The target is a bacterial protein annotated as ADP-ribosylation/crystallin J1, and the sequence shown may be one domain of it: MILYRPVGLAELRLIAEAGYRAFPPRLSHQPIFYPVLTEEYARKIARDWNTADETSGFAGWVTRFEVEDDFARRYPVQIAGGRSHEELWVPAEELEEFNRHLVGTIEITEVYCGPKFQGDIDPATRLPLGWLRSPPTKGS

Its binding site consists largely of loops, with a helical stretch alongside. The starting design is a helical minibinder of 83 residues: GREVTEKEIDELAEIFKKQSRKYVKQGLKPKDIRNALFLIIEGILVEEKGVAEKDVFKTFLKVVEEVKKEDPEVFDEMMKPRQ

Backbone model:
Amino acid sequence: MILYRPVGLAELRLIAEAGYRAFPPRLSHQPIFYPVLTEEYARKIARDWNTADETSGFAGWVTRFEVEDDFARRYPVQIAGGRSHEELWVPAEELEEFNRHLVGTIEITEVYCGPKFQGDIDPATRLPLGWLRSPPTKGS
Amino acid sequence: GREVTEKEIDELAEIFKKQSRKYVKQGLKPKDIRNALFLIIEGILVEEKGVAEKDVFKTFLKVVEEVKKEDPEVFDEMMKPRQ
Repeated sequence: MILYRPVGLAELRLIAEAGYRAFPPRLSHQPIFYPVLTEEYARKIARDWNTADETSGFAGWVTRFEVEDDFARRYPVQIAGGRSHEELWVPAEELEEFNRHLVGTIEITEVYCGPKFQGDIDPATRLPLGWLRSPPTKGS
Repeated sequence: GREVTEKEIDELAEIFKKQSRKYVKQGLKPKDIRNALFLIIEGILVEEKGVAEKDVFKTFLKVVEEVKKEDPEVFDEMMKPRQ
């Protein structure tokens, strides 16, 4: 199953530090991990919400990743408002197991910067300058 | 662990709906509303109902399904995408 997740700068950094093989643990006030089923939905959040959000660092990245189909079936699809706004609700305590069922690496497909974002983005990688990139089609 | 009755699911669904409406009026974003409601329901289940922590999330989903069935408008408002 192909899934997407919009992330801010801090989460992106932790993803990069994990070699693009894992999402970071949730904070105590974040009991649910929310991957989404469409790139368009992830893009809308990254572009419209993360760019204005201070805790995101005023920027949003769209991540794309694959999870084993049999494992993904554990989580019923939830519809958030519109038919194209489908997401999974993964309990925080199950995220470590979720990460073990990722197929390959987490890809960074899009970046959106708000007016308050500080830093430079490498247009070739869509990452902050000097960051190591995700392999575009492979992973372990 | 202790299983929650259908009557208790109905009671939790009423708490969910009432508190969800308050959060919407306060301008909380849908995802923040869902996170806050989960923590409220978790507190009631663990501390008042004696439900084991490992059973909290599946019970929360039963509450959400009851809300969806009883009041689709409240459910839809809570499930709106971020703005």

At the outset, the binder's second helix lies against target Pro31 and Tyr34, and binder Arg34 forms a salt bridge with target Glu87. The third helix gathers hydrophobic side chains around target Trp89, while the fourth helix and the tail reach target residues including Ala80, His85 and Trp49. All structures and all changes in binding described here are computed predictions, with no measurement to confirm them.

The first design carries R82Y, in the binder's tail, and the mutation is predicted to be tolerated. Arginine rests against target Trp49, and tyrosine keeps that contact while also reaching target Ile45. Elsewhere, binder Val64 loses touch with target Trp89, which may offset the added packing. The starting design remains the current lead.

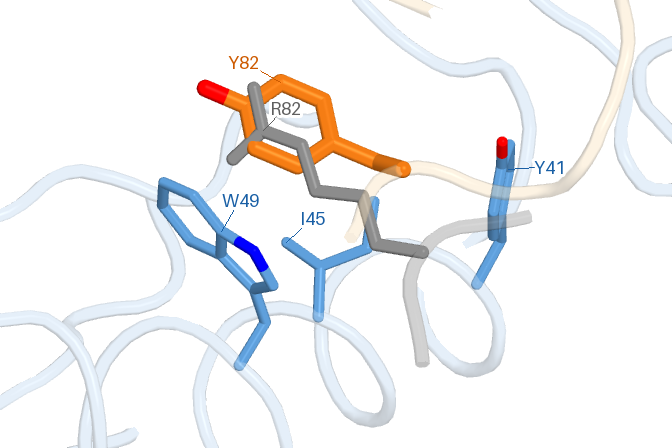
R82Y is shown with the old side chain in gray, the new one in orange, and target Tyr41, Ile45 and Trp49 in blue. Each close-up shows one of several predicted models, with close polar atoms joined by dashes; the text counts only contacts that most of the models share.

N35D, in the second helix, comes out ahead in the prediction. Asparagine and aspartate both touch target Pro31 and hydrogen-bond to target Tyr34, but the charged carboxylate may be the better acceptor. The interface also shifts: binder Lys68 gains a hydrogen bond to target Gln78, and the tail engages target Trp49 more closely, although some packing on target Trp89 and Tyr41 is lost. This design becomes the current lead.

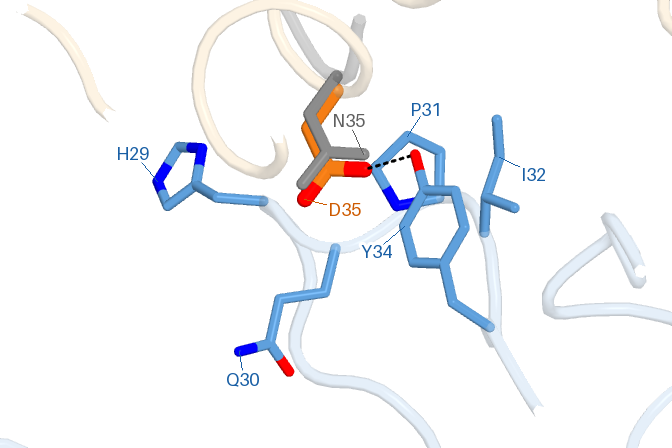
N35D is shown beside target His29, Gln30, Pro31, Ile32 and Tyr34.

One turn along the same helix, F38M gives a predicted loss. Methionine still reaches target Pro31 and Ile32, but a flexible chain probably covers them less well than a flat ring. The salt bridge from binder Lys29 to target Asp53 also disappears, as does the bond from binder Lys68 to target Gln78. The binder keeps Phe38.

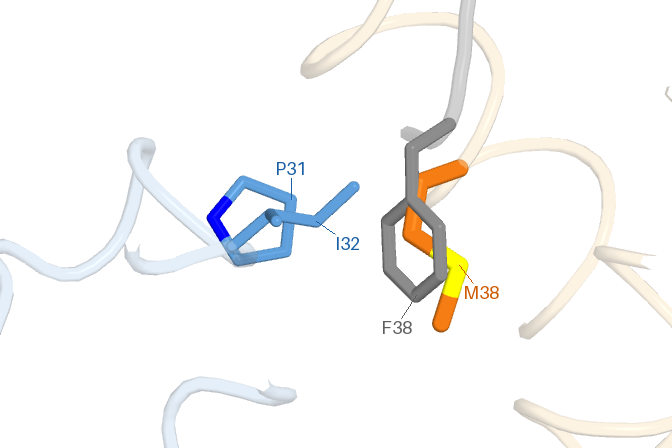
F38M is shown against target Pro31 and Ile32.

Back in the tail, R82M is predicted to diminish binding. Methionine stays against target Trp49, but the backbone hydrogen bond to that residue is gone, and binder Pro81 no longer touches it. Since tyrosine is tolerated here in the starting design, positive charge seems unnecessary, and the loss may instead reflect a shift in how the tail sits. The mutation is dropped.

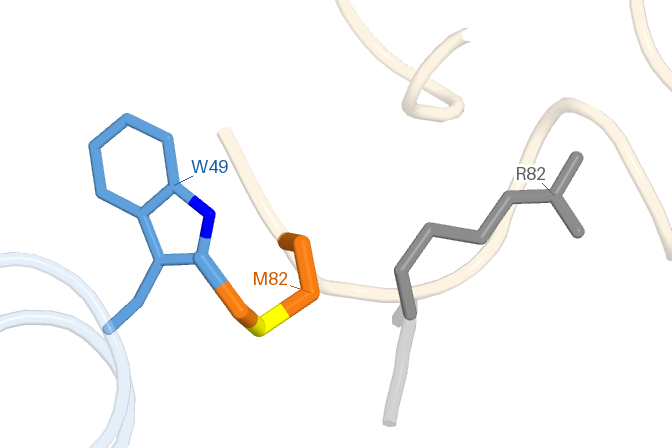
R82M is shown near target Trp49, with the old binder laid onto the new pose.

The design with D35Y, in the second helix, comes out far behind in the prediction. Aspartate fits against target Pro31 and hydrogen-bonds to target Tyr34, whereas the tyrosine variant cannot be placed on the target with confidence. A bulky ring probably has too little room beside this loop, and the binder retains Asp35.

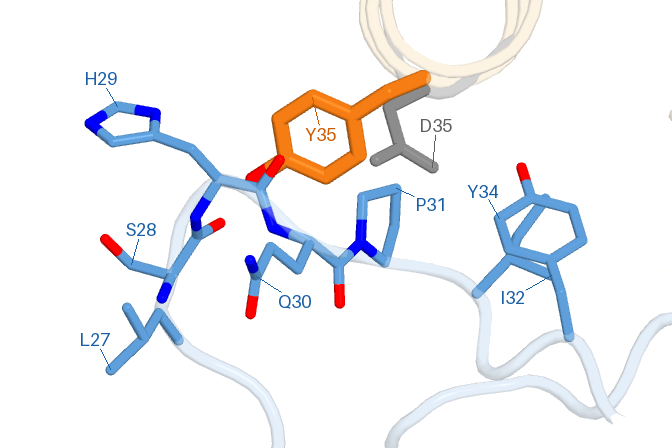
D35Y is laid onto the earlier design's pose, beside target Leu27 through Ile32 and Tyr34.

In the third helix, F57V is predicted to be severely damaging. Phenylalanine spans target Ile32, Trp89 and Pro91, linking separate loops of the site. With valine, no reliable bound arrangement emerges, plausibly because its short, branched side chain cannot bridge that distance. The current lead is unchanged.

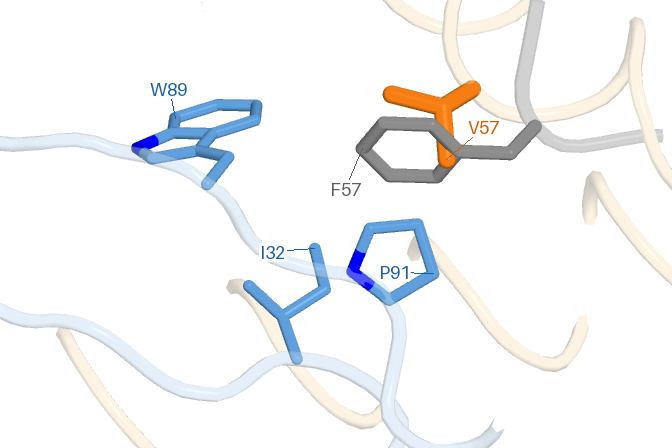
F57V is shown among target Ile32, Trp89 and Pro91.

M79L, in the fourth helix, brings a predicted gain. Methionine lies on target Ala80 and Trp89, while leucine meets target His85 instead. Binder Leu61 regains target Trp89, and binder Asp76 and Lys29 pack against target Gly81 and Asp53, respectively, although the tail gives up some contact with target Trp49. The less flexible leucine may seat the helix better. The current lead now carries N35D and M79L.

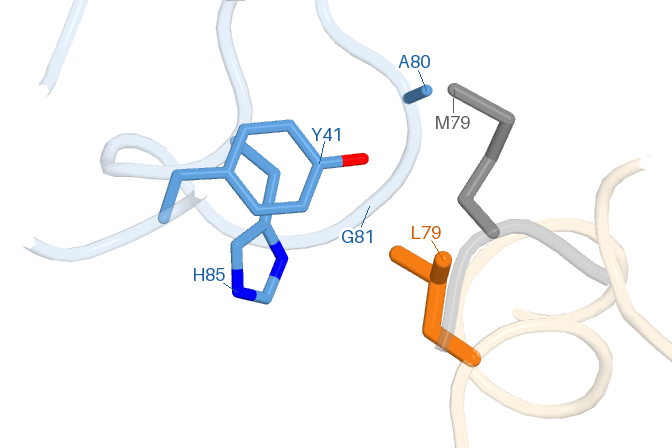
M79L is shown with target Tyr41, Ala80, Gly81 and His85, with the old binder laid onto the new pose.

Near the start of the second helix, K31S is predicted to boost binding. Lysine touches target Tyr34 but brings its positive charge close to target Arg5. Serine keeps the contact without the charge, so relief of repulsion is a likely explanation. New hydrogen bonds also appear, from binder Lys29 to target Ser56 and, through the backbone, between binder Asp35 and target Tyr34. K31S joins the current lead.

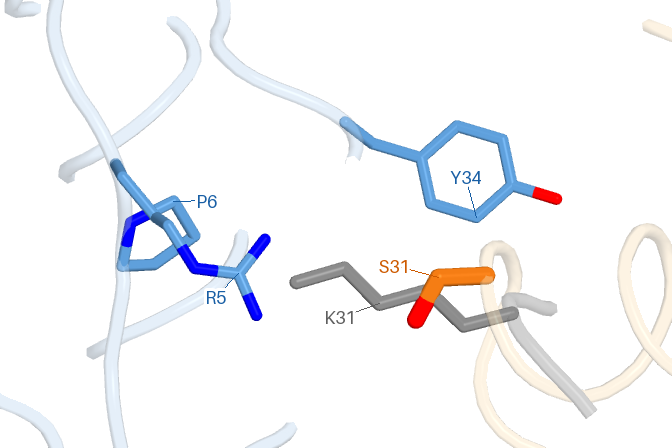
K31S is shown near target Arg5, Pro6 and Tyr34.

E3K, in the binder's N-terminal loop, comes out behind in the prediction. Neither glutamate nor lysine makes a lasting contact with the target, so the contacts do not explain this result. The charge reversal is not carried forward.

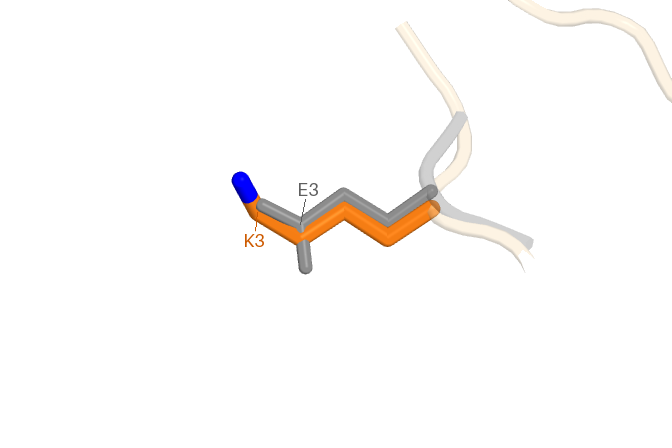
E3K is shown with no target residue close enough to be drawn.

A predicted loss follows from P81L, in the tail. Proline only grazes target Trp49, and leucine makes fuller contact with it, but binder Lys29 loses its hydrogen bond to target Ser56. Proline also restricts the backbone, which may be worth more than extra hydrophobic surface. The binder keeps Pro81.

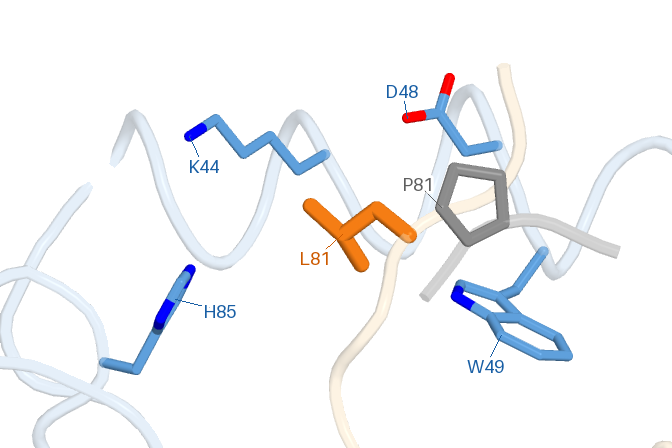
P81L is shown with target Lys44, Asp48, Trp49 and His85.

L61I, in the third helix, comes out about level in the prediction. Leucine and isoleucine both lie against target Trp89, and the other contacts are unchanged, suggesting that this position accepts either branching pattern. The current lead stays as it is, with leucine.

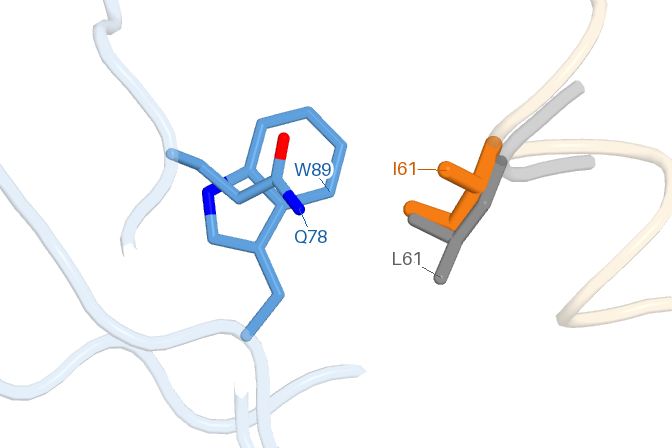
L61I is shown beside target Gln78 and Trp89.

In the fourth helix, F75Y produces a large predicted loss. Phenylalanine rests on target Ala80, whereas tyrosine hydrogen-bonds to the backbone of target Ile79. Some packing is gained nearby, but hydrogen bonds are lost from binder Lys29, Asp35 and Asp76 to target Ser56, Tyr34 and Gly82, respectively. Accommodating the added hydroxyl may displace the binder enough to cost more than the new bond returns. The mutation is dropped.

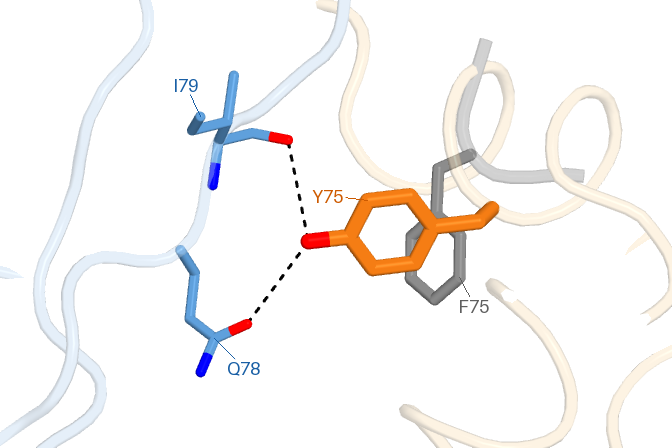
F75Y is shown near target Gln78 and Ile79, with the old binder laid onto the new pose.

L39A, in the second helix, is predicted to be damaging. Leucine covers target His29 and Pro31, while alanine has no stable contact with the target. Binder Asp35 also loses its packing on target Gln30 and its backbone hydrogen bond to target Tyr34, suggesting that leucine helps hold the helix against the loop. The binder retains Leu39.

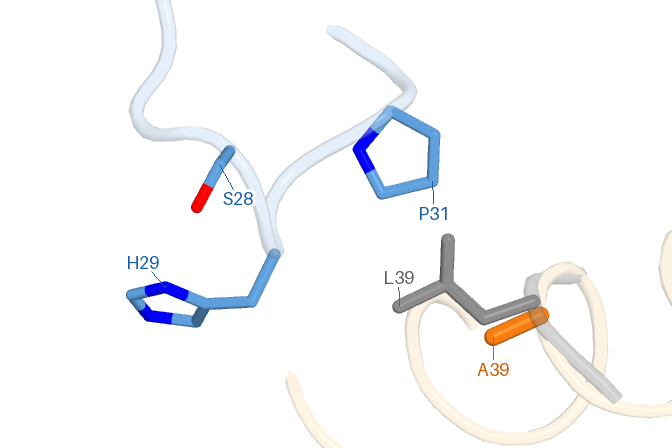
L39A is shown beside target Ser28, His29 and Pro31.

At the neighboring position, F38L comes out far behind in the prediction. Phenylalanine lies over target Pro31 and Ile32, but the leucine variant has no convincing placement on the target. As with methionine, hydrophobic character alone seems insufficient without the ring's reach and flat face. The current lead stands.

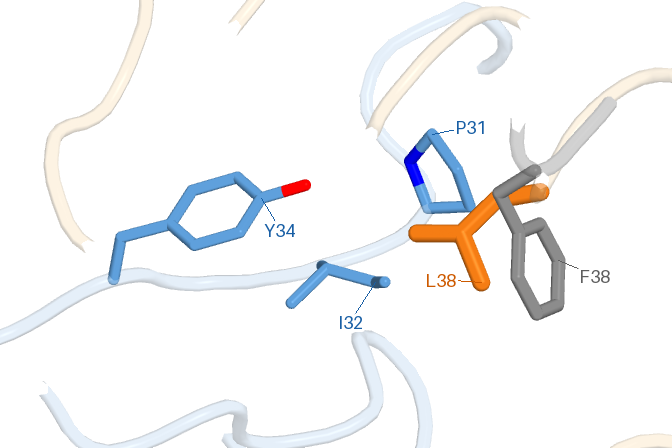
F38L is laid onto the earlier design's pose, next to target Pro31, Ile32 and Tyr34.

F60M, in the third helix, is predicted to diminish binding. Phenylalanine touches target Trp89, and methionine fails to maintain that contact. Binder Arg34 also loses its packing on the tryptophan, while binder Phe38 picks up target Tyr34 and Trp89. This rearrangement apparently does not make up for the missing ring, and the binder keeps Phe60.

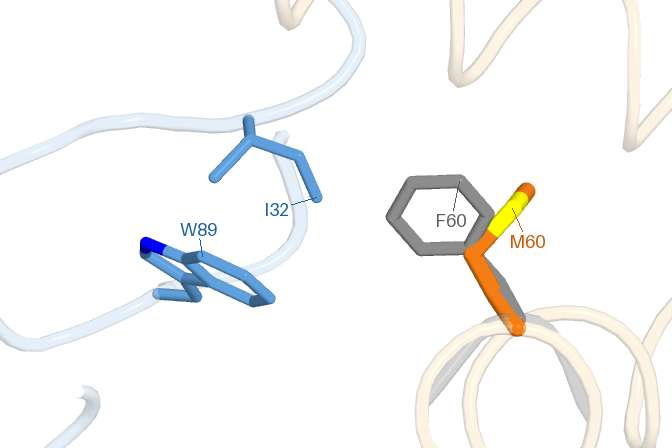
F60M is shown with target Ile32 and Trp89.

D35F, in the second helix, gives a large predicted loss. In the current lead, aspartate nestles against target Gln30, Pro31 and Tyr34 and hydrogen-bonds to the tyrosine. With phenylalanine, the binder's position on the target becomes uncertain. The result echoes D35Y and suggests that this spot suits a small polar group better than a ring, with or without a hydroxyl. Aspartate stays.

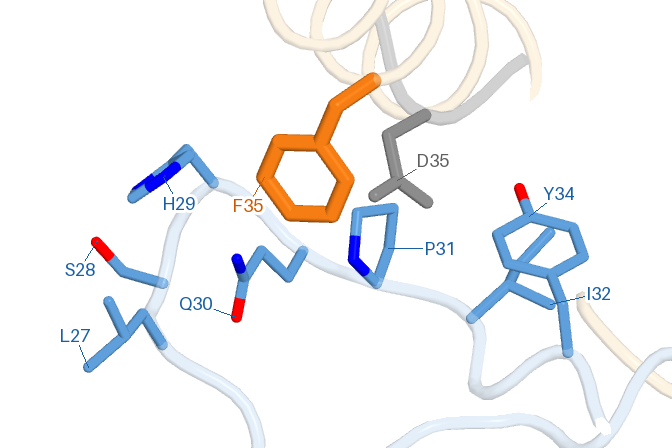
D35F is laid onto the earlier design's pose, beside target Leu27 through Ile32 and Tyr34.

F38W, in the same helix, is predicted to diminish binding sharply. Tryptophan touches target Pro31 and Ile32 just as phenylalanine does, but binder Asp35 loses its packing and backbone hydrogen bond with target Tyr34. The larger ring may wedge the helix away from the loop. The mutation is not kept.

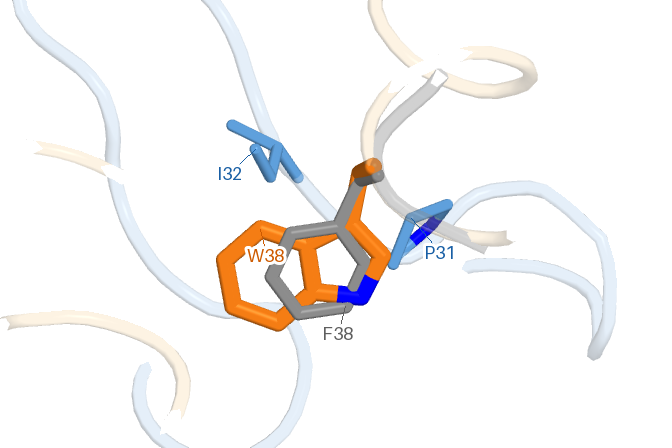
F38W is shown against target Pro31 and Ile32.

The best design overall combines K31S, N35D and M79L. It comes out far ahead of the starting design in the prediction, and its interface is modelled with confidence. Its sequence is: GREVTEKEIDELAEIFKKQSRKYVKQGLKPSDIRDALFLIIEGILVEEKGVAEKDVFKTFLKVVEEVKKEDPEVFDEMLKPRQ

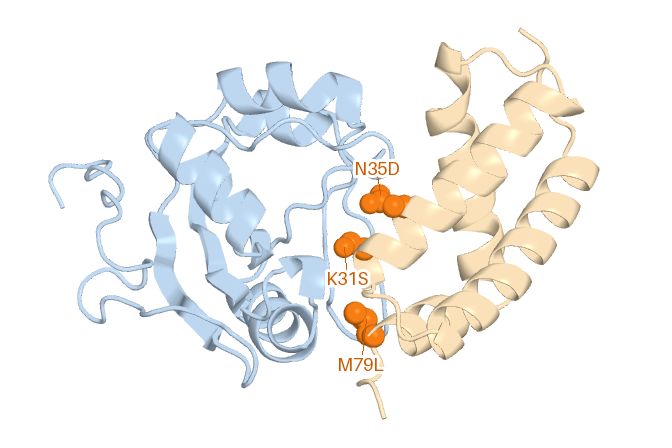
The final complex is shown with the target in pale blue, the binder in pale orange, and the side chains that differ from the start as orange spheres.

Against this target, the predictions favor a close fit between the binder's second helix and the target loop from His29 to Tyr34. On the binder, that means a small hydrogen-bond acceptor at position 35, with aspartate the best tried, phenylalanine at 38, and a hydrophobic side chain with leucine's reach at 39. At binder position 31, near target Arg5, small neutral serine is preferred to lysine.

Around target Trp89, the predictions favor aromatic rings at binder positions 57 and 60, with either leucine or isoleucine at 61. The binder's fourth helix does best with phenylalanine at 75 and leucine at 79, facing the target loop from Ala80 to His85. Binder Lys29, Arg34, Lys68 and Asp76 supply salt bridges and hydrogen bonds in the model, though no mutation tests them directly.

The changes most strongly disfavored in the binder are an aromatic ring at 35, leucine or tryptophan at 38, a short side chain at 57, and an added hydroxyl at 75. Smaller predicted losses argue against methionine at 38, 60 or 82, alanine at 39, leucine at 81 and lysine at 3.